The starting design was a 67-residue minibinder modelled against the Suppressor of fused domain protein from Fournierella, with its first helix, several strands and their connecting loops meeting the target. All structures and binding effects described here were predicted by computation, and none was measured experimentally.

Target sequence: MGFLDGLLGASKRDTLPSGVTVRHFRTAYKDRLLAHFDAAFPGRETLLWDDADTGIELAVMKPTEAEPFYVAYTIGMSAEPMNLDDMPKNRQYEWLRWAELVMYLPGDWPVDESRWPEHLNDPEDKPAAWPLRLLRLLAQVPRKGNTWLGAGHSIPNGAPPHPYAEGCPFTGAVLFLPGEKNGPKPLEAVKLGAARRLMLYIVVPVHPEEMRLKLDNGAEALEEKLRALPGGAGFVTDDRRPSVAKSEEA

Starting binder sequence: SYEERLRQFLRYLRRLIRYLRRRGFIVEFFRDRYGRPVIRYFNGERWRTILAQVFRDDGRIIVINDR

Backbone model:
Amino acid sequence: MGFLDGLLGASKRDTLPSGVTVRHFRTAYKDRLLAHFDAAFPGRETLLWDDADTGIELAVMKPTEAEPFYVAYTIGMSAEPMNLDDMPKNRQYEWLRWAELVMYLPGDWPVDESRWPEHLNDPEDKPAAWPLRLLRLLAQVPRKGNTWLGAGHSIPNGAPPHPYAEGCPFTGAVLFLPGEKNGPKPLEAVKLGAARRLMLYIVVPVHPEEMRLKLDNGAEALEEKLRALPGGAGFVTDDRRPSVAKSEEA
Amino acid sequence: SYEERLRQFLRYLRRLIRYLRRRGFIVEFFRDRYGRPVIRYFNGERWRTILAQVFRDDGRIIVINDR
Repeated sequence: MGFLDGLLGASKRDTLPSGVTVRHFRTAYKDRLLAHFDAAFPGRETLLWDDADTGIELAVMKPTEAEPFYVAYTIGMSAEPMNLDDMPKNRQYEWLRWAELVMYLPGDWPVDESRWPEHLNDPEDKPAAWPLRLLRLLAQVPRKGNTWLGAGHSIPNGAPPHPYAEGCPFTGAVLFLPGEKNGPKPLEAVKLGAARRLMLYIVVPVHPEEMRLKLDNGAEALEEKLRALPGGAGFVTDDRRPSVAKSEEA
Repeated sequence: SYEERLRQFLRYLRRLIRYLRRRGFIVEFFRDRYGRPVIRYFNGERWRTILAQVFRDDGRIIVINDR
């Protein structure tokens, strides 16, 4: 395997000083992630945004006429296993250690492809940038916090929570398994072998009252209400998405 | 500053505990083996867990691990 690095034409970006293990993992999982998403969302061009400092690359699949939504996902969160120490000790939970995050965005999301990805660093492009910055931030949480992320977990935007951008109604996010109904199309975990999977979680920014509903009644109660919106719209990050929680019941 | 963010974070946790108690939930507060604040609460059907952290570099991240 060592001598194959030169034969496979590995780029300088694919080669790390620490050597083969990290490169092999990134190469194997990145190719599988790309293929998995290409199969789930065929016929789409993908924009890439790497970040060597975090090791979290973002892939953004452009909408099509038939499927007018963006698909954004992380590459690199699964490079290291997450810490499950707050879970009961059980070998059946070991597959939860590896995950990547997914976010759906509306077809009119304000991306400037001609300046990709540099326009996302421009302060005037905060509406285009905040969802991707959230994805990259969340993908670092398990490593930085010595913890894990999984279905039903929620992350307020600060303490106290505040909007992700001016005019944004959302002040936190909740993670869901994509499955059959949690999004505009079914999306399964990535198969890595007979018994191994790479988990995918949909990041869903939510209104303050939706977070309260989740705290009161659990993620399943919120999930049910989000599923009631047509076409998977409850799982698309759209500033116009109405709240599914009643504010009068506080 | 980090100290100001930590103080705001703890104030938020107290408000969160108070909110959960007003809902009638049983609420326990302790620190885990890493010294991290943990809120456990029982809503009448199941226990749920909030593992709350402030990351020094980011200053604003809380993860609510709802088990």

From the binder's helix, Y12 rested on the target's A159–P161 loop, while Y19, R23 and the nearby loop residue F25 gathered around target D216. Binder R36, Q53, F55 and D58 engaged the target stretch from V141 to N146.

In round 1, R23->L was predicted to impair binding severely. The arginine had formed a salt bridge with target D216, and the leucine variant could not be placed reliably. The charge pair may have mattered in this starting interface, although leucine itself could also have been responsible.

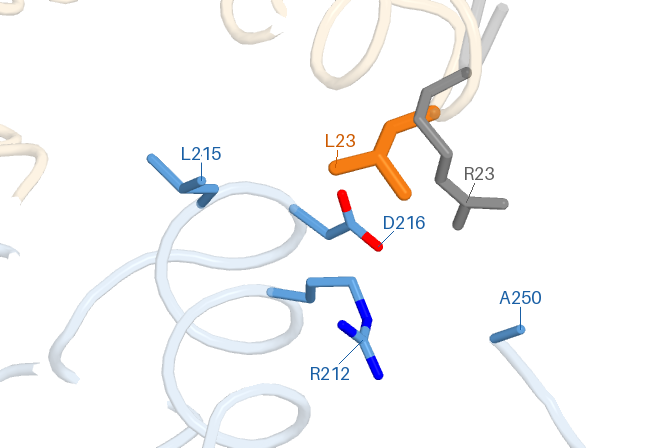
R23->L is overlaid on the earlier pose near target R212, L215 and D216, with the old side chain gray, the new one orange and target residues blue. Only one of the repeated predictions is pictured each time, with dashes for its possible hydrogen bonds; the text follows the consensus of the predictions, so the two can differ.

Round 2 tested Y12->A, which was predicted to impair binding greatly. The tyrosine had lain against target A159, P160 and P161, and without it no dependable pose emerged. Aromatic rings stack well on prolines, and a methyl group probably covered too little of that surface.

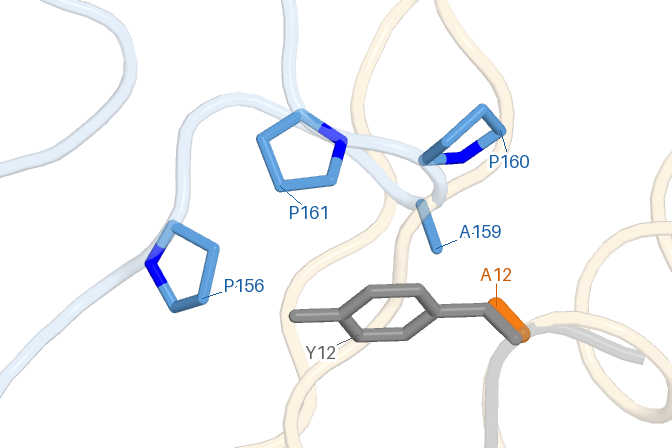
Y12->A is overlaid on the earlier pose beside target A159, P160 and P161.

The change I64->E, in round 3, was predicted to impair binding sharply. This fourth-strand isoleucine had only grazed target H153 and S154, yet the variant's placement became uncertain. Those light contacts explained little, though partly burying a charge may have been costly.

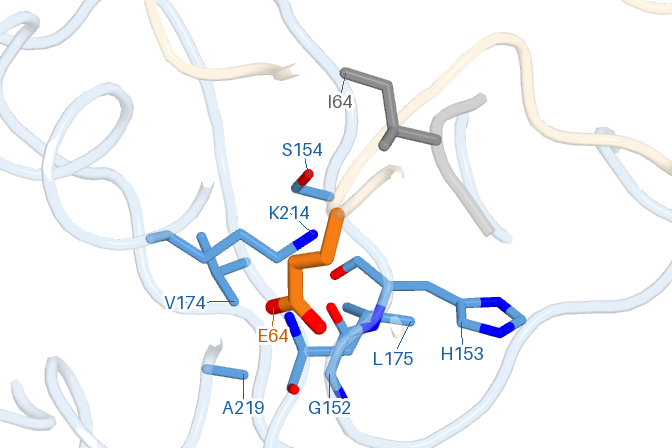
I64->E is overlaid on the earlier pose near target G152, H153 and S154.

For F25->I in round 4, the prediction was much impaired binding. The phenylalanine had packed against target D216, and the variant found no convincing position. Isoleucine is also hydrophobic, so the reach or flat shape of the ring may have been what counted.

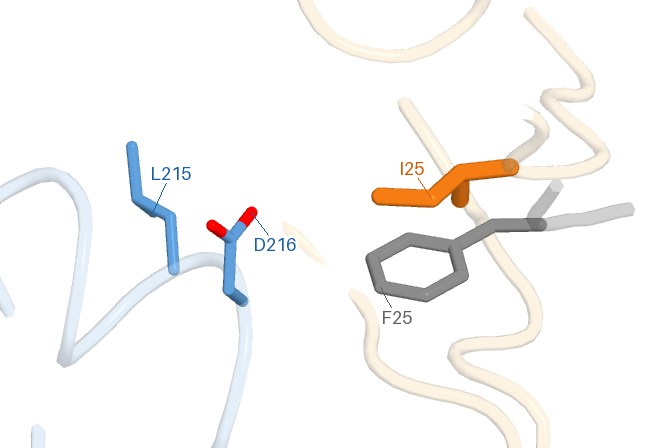
F25->I is shown with target L215 and D216.

Round 5 introduced N43->E in a binder loop and was predicted to impair binding heavily. The asparagine had just brushed target D216, whereas the variant lacked a trustworthy pose. Repulsion between neighbouring carboxylates was a plausible cause. The starting sequence remained the working design.

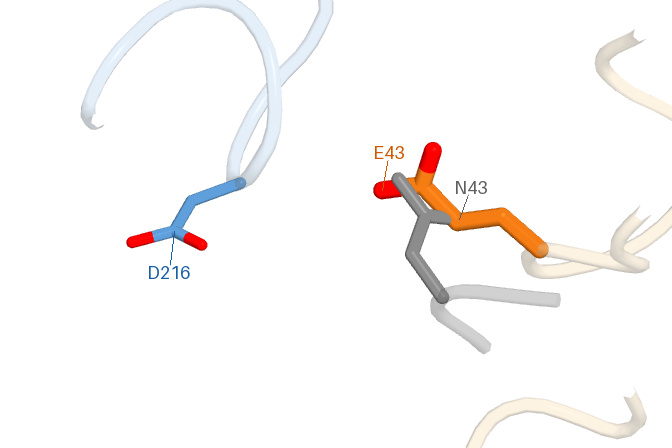
N43->E is shown beside target D216.

In round 6, N65->I was predicted to improve binding greatly, and it entered the working design. On the fourth strand, asparagine had scarcely reached target H153, whereas isoleucine packed against both H153 and L149. Covering this largely nonpolar patch apparently outweighed the loss of a hydrogen bond from binder Y41 to the backbone of target L215.

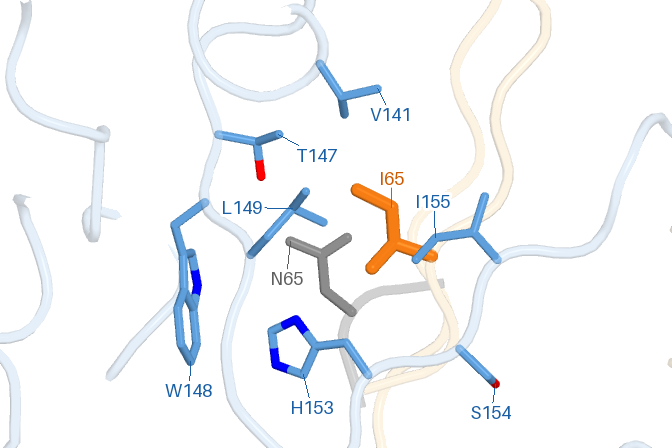
N65->I is shown near target L149 and H153, with the old binder overlaid on the new pose.

Y19->D, tried in round 7, was predicted to impair binding strongly. Tyrosine had packed against target R212 and L215 and hydrogen-bonded to D216. Aspartate offered only a salt bridge to R212, and binder R23 now lay against that same positively charged residue. The new ion pair seemed a poor exchange for the ring's broad contact.

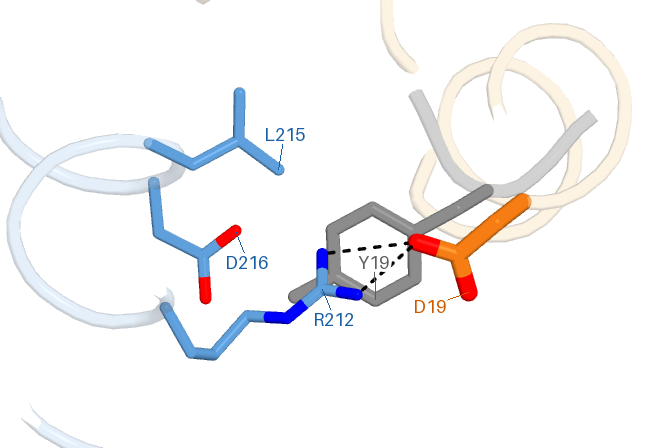
Y19->D is shown with target R212, L215 and D216.

In round 8, I64->W was predicted to impair binding. Isoleucine by now rested on target P156, and tryptophan reached A159 as well. The added contact did not explain the decline, though the bulky ring may have been awkward to accommodate.

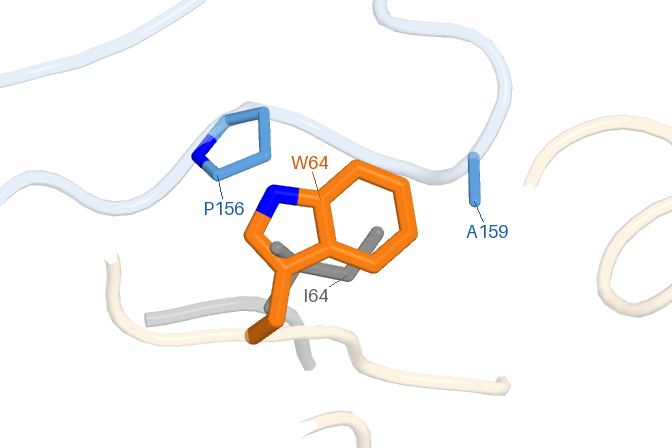
I64->W is shown beside target P156 and A159.

Round 9 made the change F55->W, which was predicted to improve binding and was carried forward. From the third strand, phenylalanine had touched target K144 and G145 in the working design. Tryptophan kept both and extended to L137 and V141, suggesting that the larger ring better covered the hydrophobic face of this target helix.

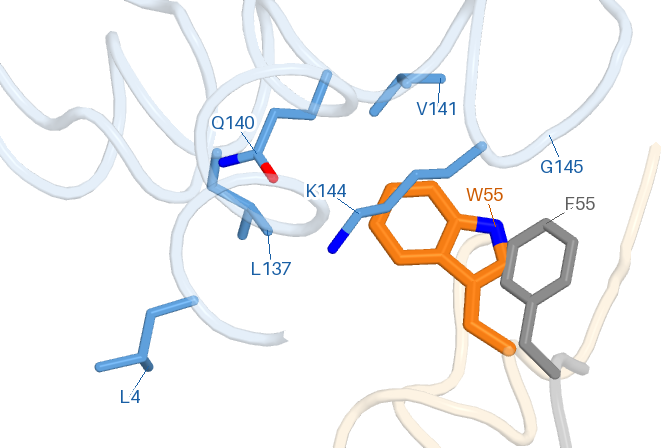
F55->W is shown against target L137, V141, K144 and G145.

With I64->L in round 10, predicted binding was essentially unchanged, so isoleucine stayed. Leucine kept the contact with target P156 and added A159. Elsewhere, binder F9 and W55 gained packing, while binder R48 lost its salt bridge to target E220 and binder V63 left target V141. These gains and losses may have cancelled.

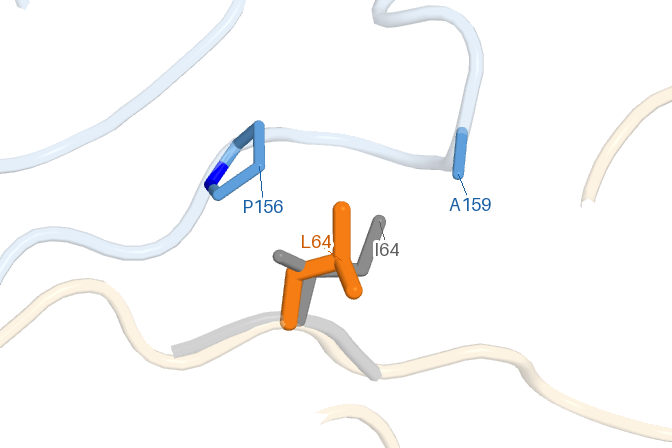
I64->L is shown with target P156 and A159.

In round 11, F9->L was predicted to improve binding and joined the working design. Both side chains only skimmed target A159 from the binder's helix, but the pose shifted. Binder Q8, Y41 and N43 gained hydrogen bonds to the backbones of target A159, L215 and D216, respectively. Binder R46 and R48 lost salt bridges to target E220, and binder L51 parted from target T147. The benefit probably arose from this resettling more than from leucine's own contact.

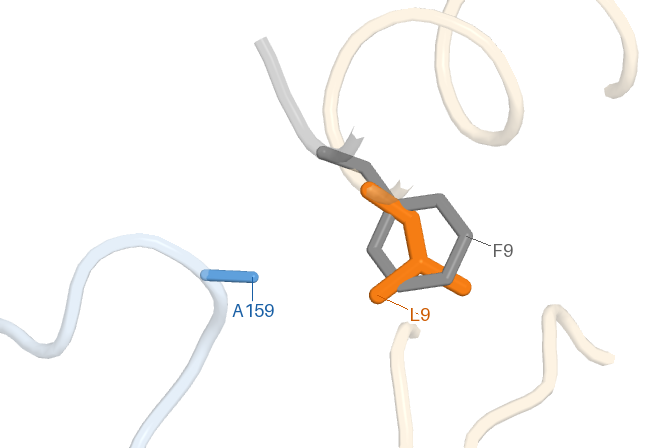
F9->L is shown beside target A159.

Round 12 tested L20->F, which left predicted binding about level and was not kept. Either side chain packed from the helix onto target L215. With the larger ring, binder Y19 lost its packing on that leucine and binder R23 its packing on target D216, so the extra bulk seemed to add nothing overall.

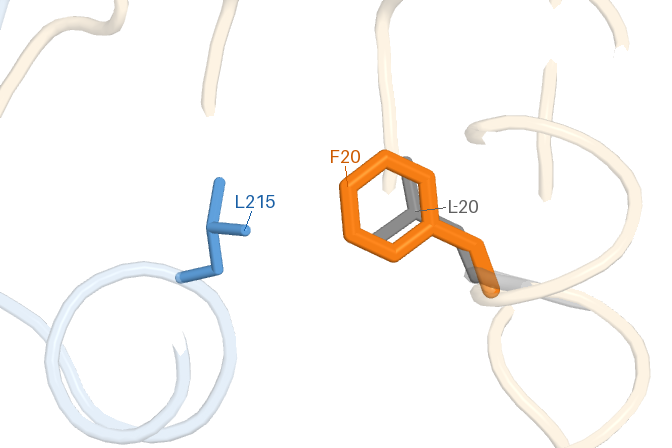
L20->F is shown next to target L215.

The change Q53->L, in round 13, was predicted to impair binding severely. This third-strand glutamine had lain against target G145 and hydrogen-bonded to its backbone, and the variant had no reliable bound arrangement. Leucine is similar in size but its side chain cannot hydrogen-bond, which pointed to the polar amide as the important feature.

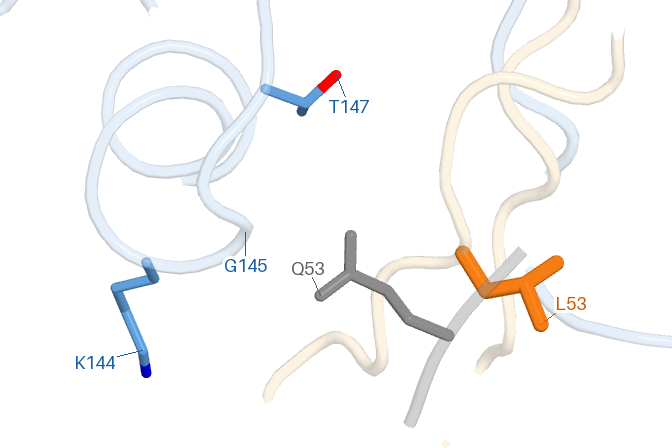
Q53->L is overlaid on the earlier pose near target K144, G145 and T147.

Y41->M in round 14 was predicted to make little difference to binding, and tyrosine was retained. On the second strand, methionine preserved the packing against target L215 but not the hydrogen bond to its backbone. Binder N43 also lost its bond to target D216. New bonds from binder R48 to the backbones of target K214 and L215 may have compensated, despite the lysine's like charge.

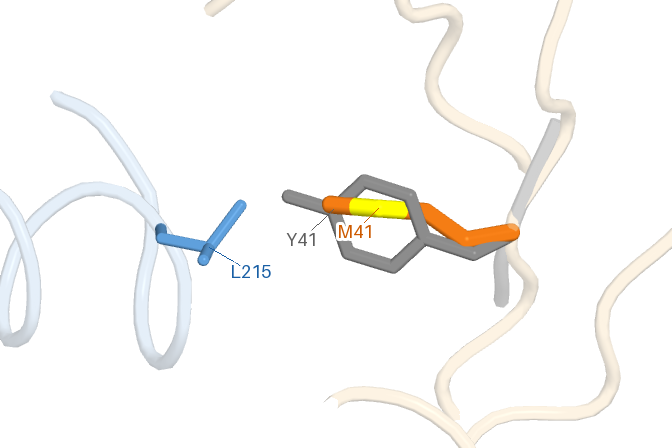
Y41->M is shown beside target L215.

In round 15, I65->H was predicted neither to improve nor to impair binding appreciably, and was set aside. In the shifted pose, isoleucine packed against target P156 and L215, with its backbone bonded to S154 and K214. Histidine lost the K214 bond but added a side-chain bond to S154 and contact with M211, apparently an even trade.

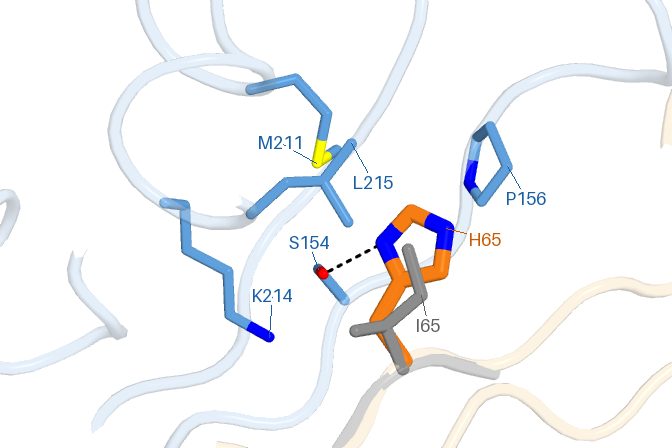
I65->H is shown among target S154, P156, M211, K214 and L215.

Predicted binding held steady with D66->Y in round 16, and the working design kept aspartate. This loop position bonded to target K214 through its backbone in either case. Tyrosine added packing against target D86 and H153 and a hydrogen bond to D86, while binder R23 lost its packing on target D216. The contacts did not clearly explain the lack of gain.

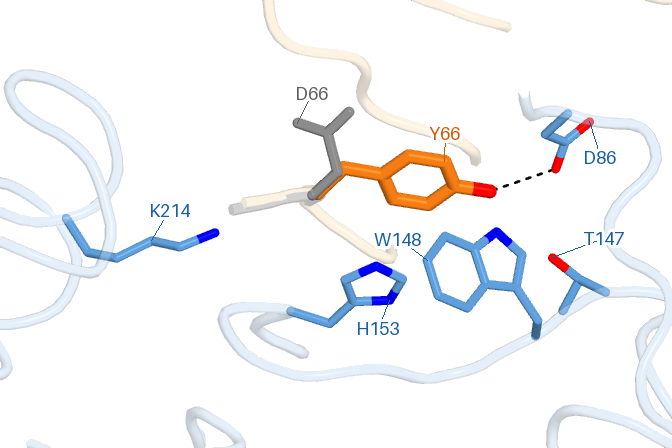
D66->Y is shown with target D86, H153 and K214.

Round 17 tried I64->M, which was predicted to be about neutral for binding and was not adopted. Isoleucine now sat against target L149 and H153, while methionine contacted L149 and I155. The patch appeared to accept either medium-sized nonpolar side chain.

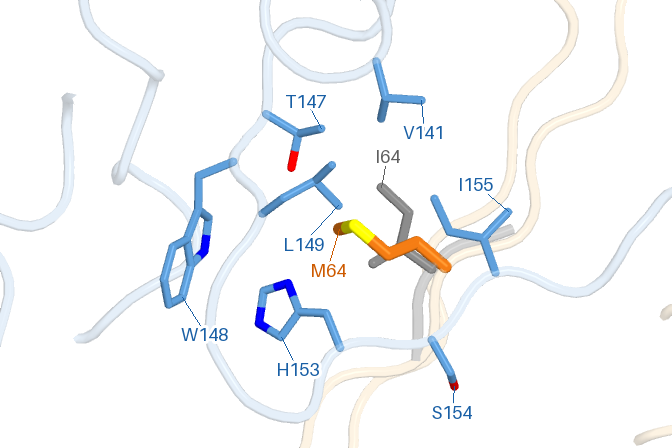
I64->M is shown near target L149, H153 and I155.

In round 18, R23->N left predicted binding much as it was, and arginine remained. Asparagine gave up the salt bridge and packing with target D216 and made no lasting contact of its own. Binder N43 also lost its bond to that aspartate, and binder I65 its packing on target P156. These losses did not account for the outcome. Unlike leucine in round 1, asparagine may have been tolerated because it is polar, or because the interface now had more support elsewhere.

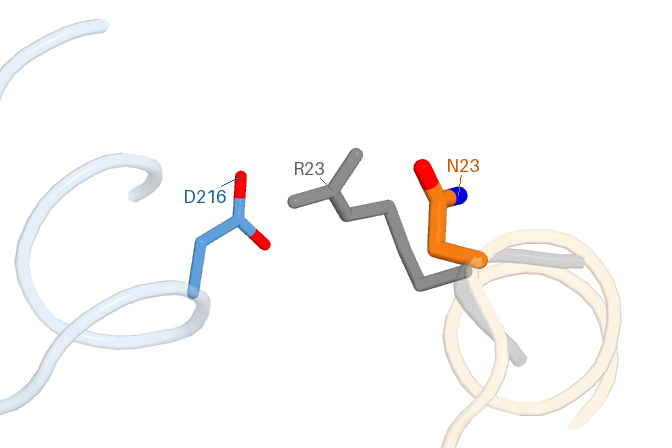
R23->N is shown beside target D216.

The best design overall combined N65->I, F55->W and F9->L, and was predicted to bind far better than the starting design.

Final binder sequence: SYEERLRQLLRYLRRLIRYLRRRGFIVEFFRDRYGRPVIRYFNGERWRTILAQVWRDDGRIIVIIDR

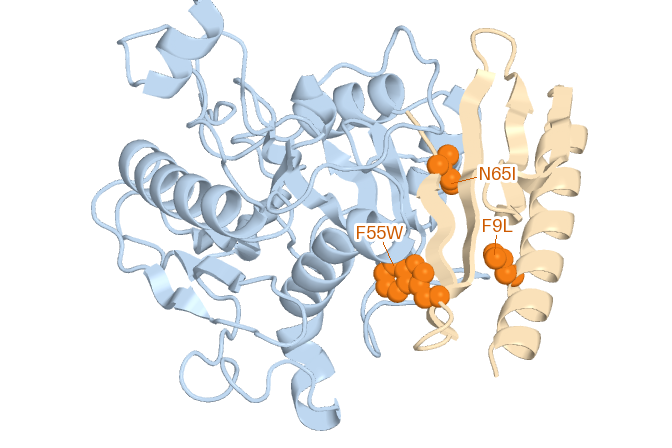
The whole final complex is shown with the target pale blue, the binder pale orange and the side chains that differ from the start as orange spheres.

Taken together, the predictions favored a binder that covered the target's nonpolar patches and hydrogen-bonded to its exposed backbone. They favored aromatic side chains at binder position 12 against target A159–P161, at 19 and 25 around target R212–D216, and at 55, where tryptophan reached target L137 and V141. Binder position 53 was best left as glutamine, bonded to target G145. Along the target's L149–P156 stretch, a medium-sized hydrophobic residue suited binder position 64, and isoleucine or histidine suited 65. Leucine was preferred to phenylalanine at binder position 9, probably through its effect on the pose.

The predictions argued against removing the rings at binder positions 12, 19 and 25, placing acidic residues at 19, 43 or 64, using tryptophan at 64, or putting leucine at 23 or 53, although several of these were tested only in the starting design. Positions 20, 41 and 66 each tolerated a substitute, and the R23 salt bridge was dispensable in the final setting. Added contacts or charge pairs alone were no assurance of better predicted binding.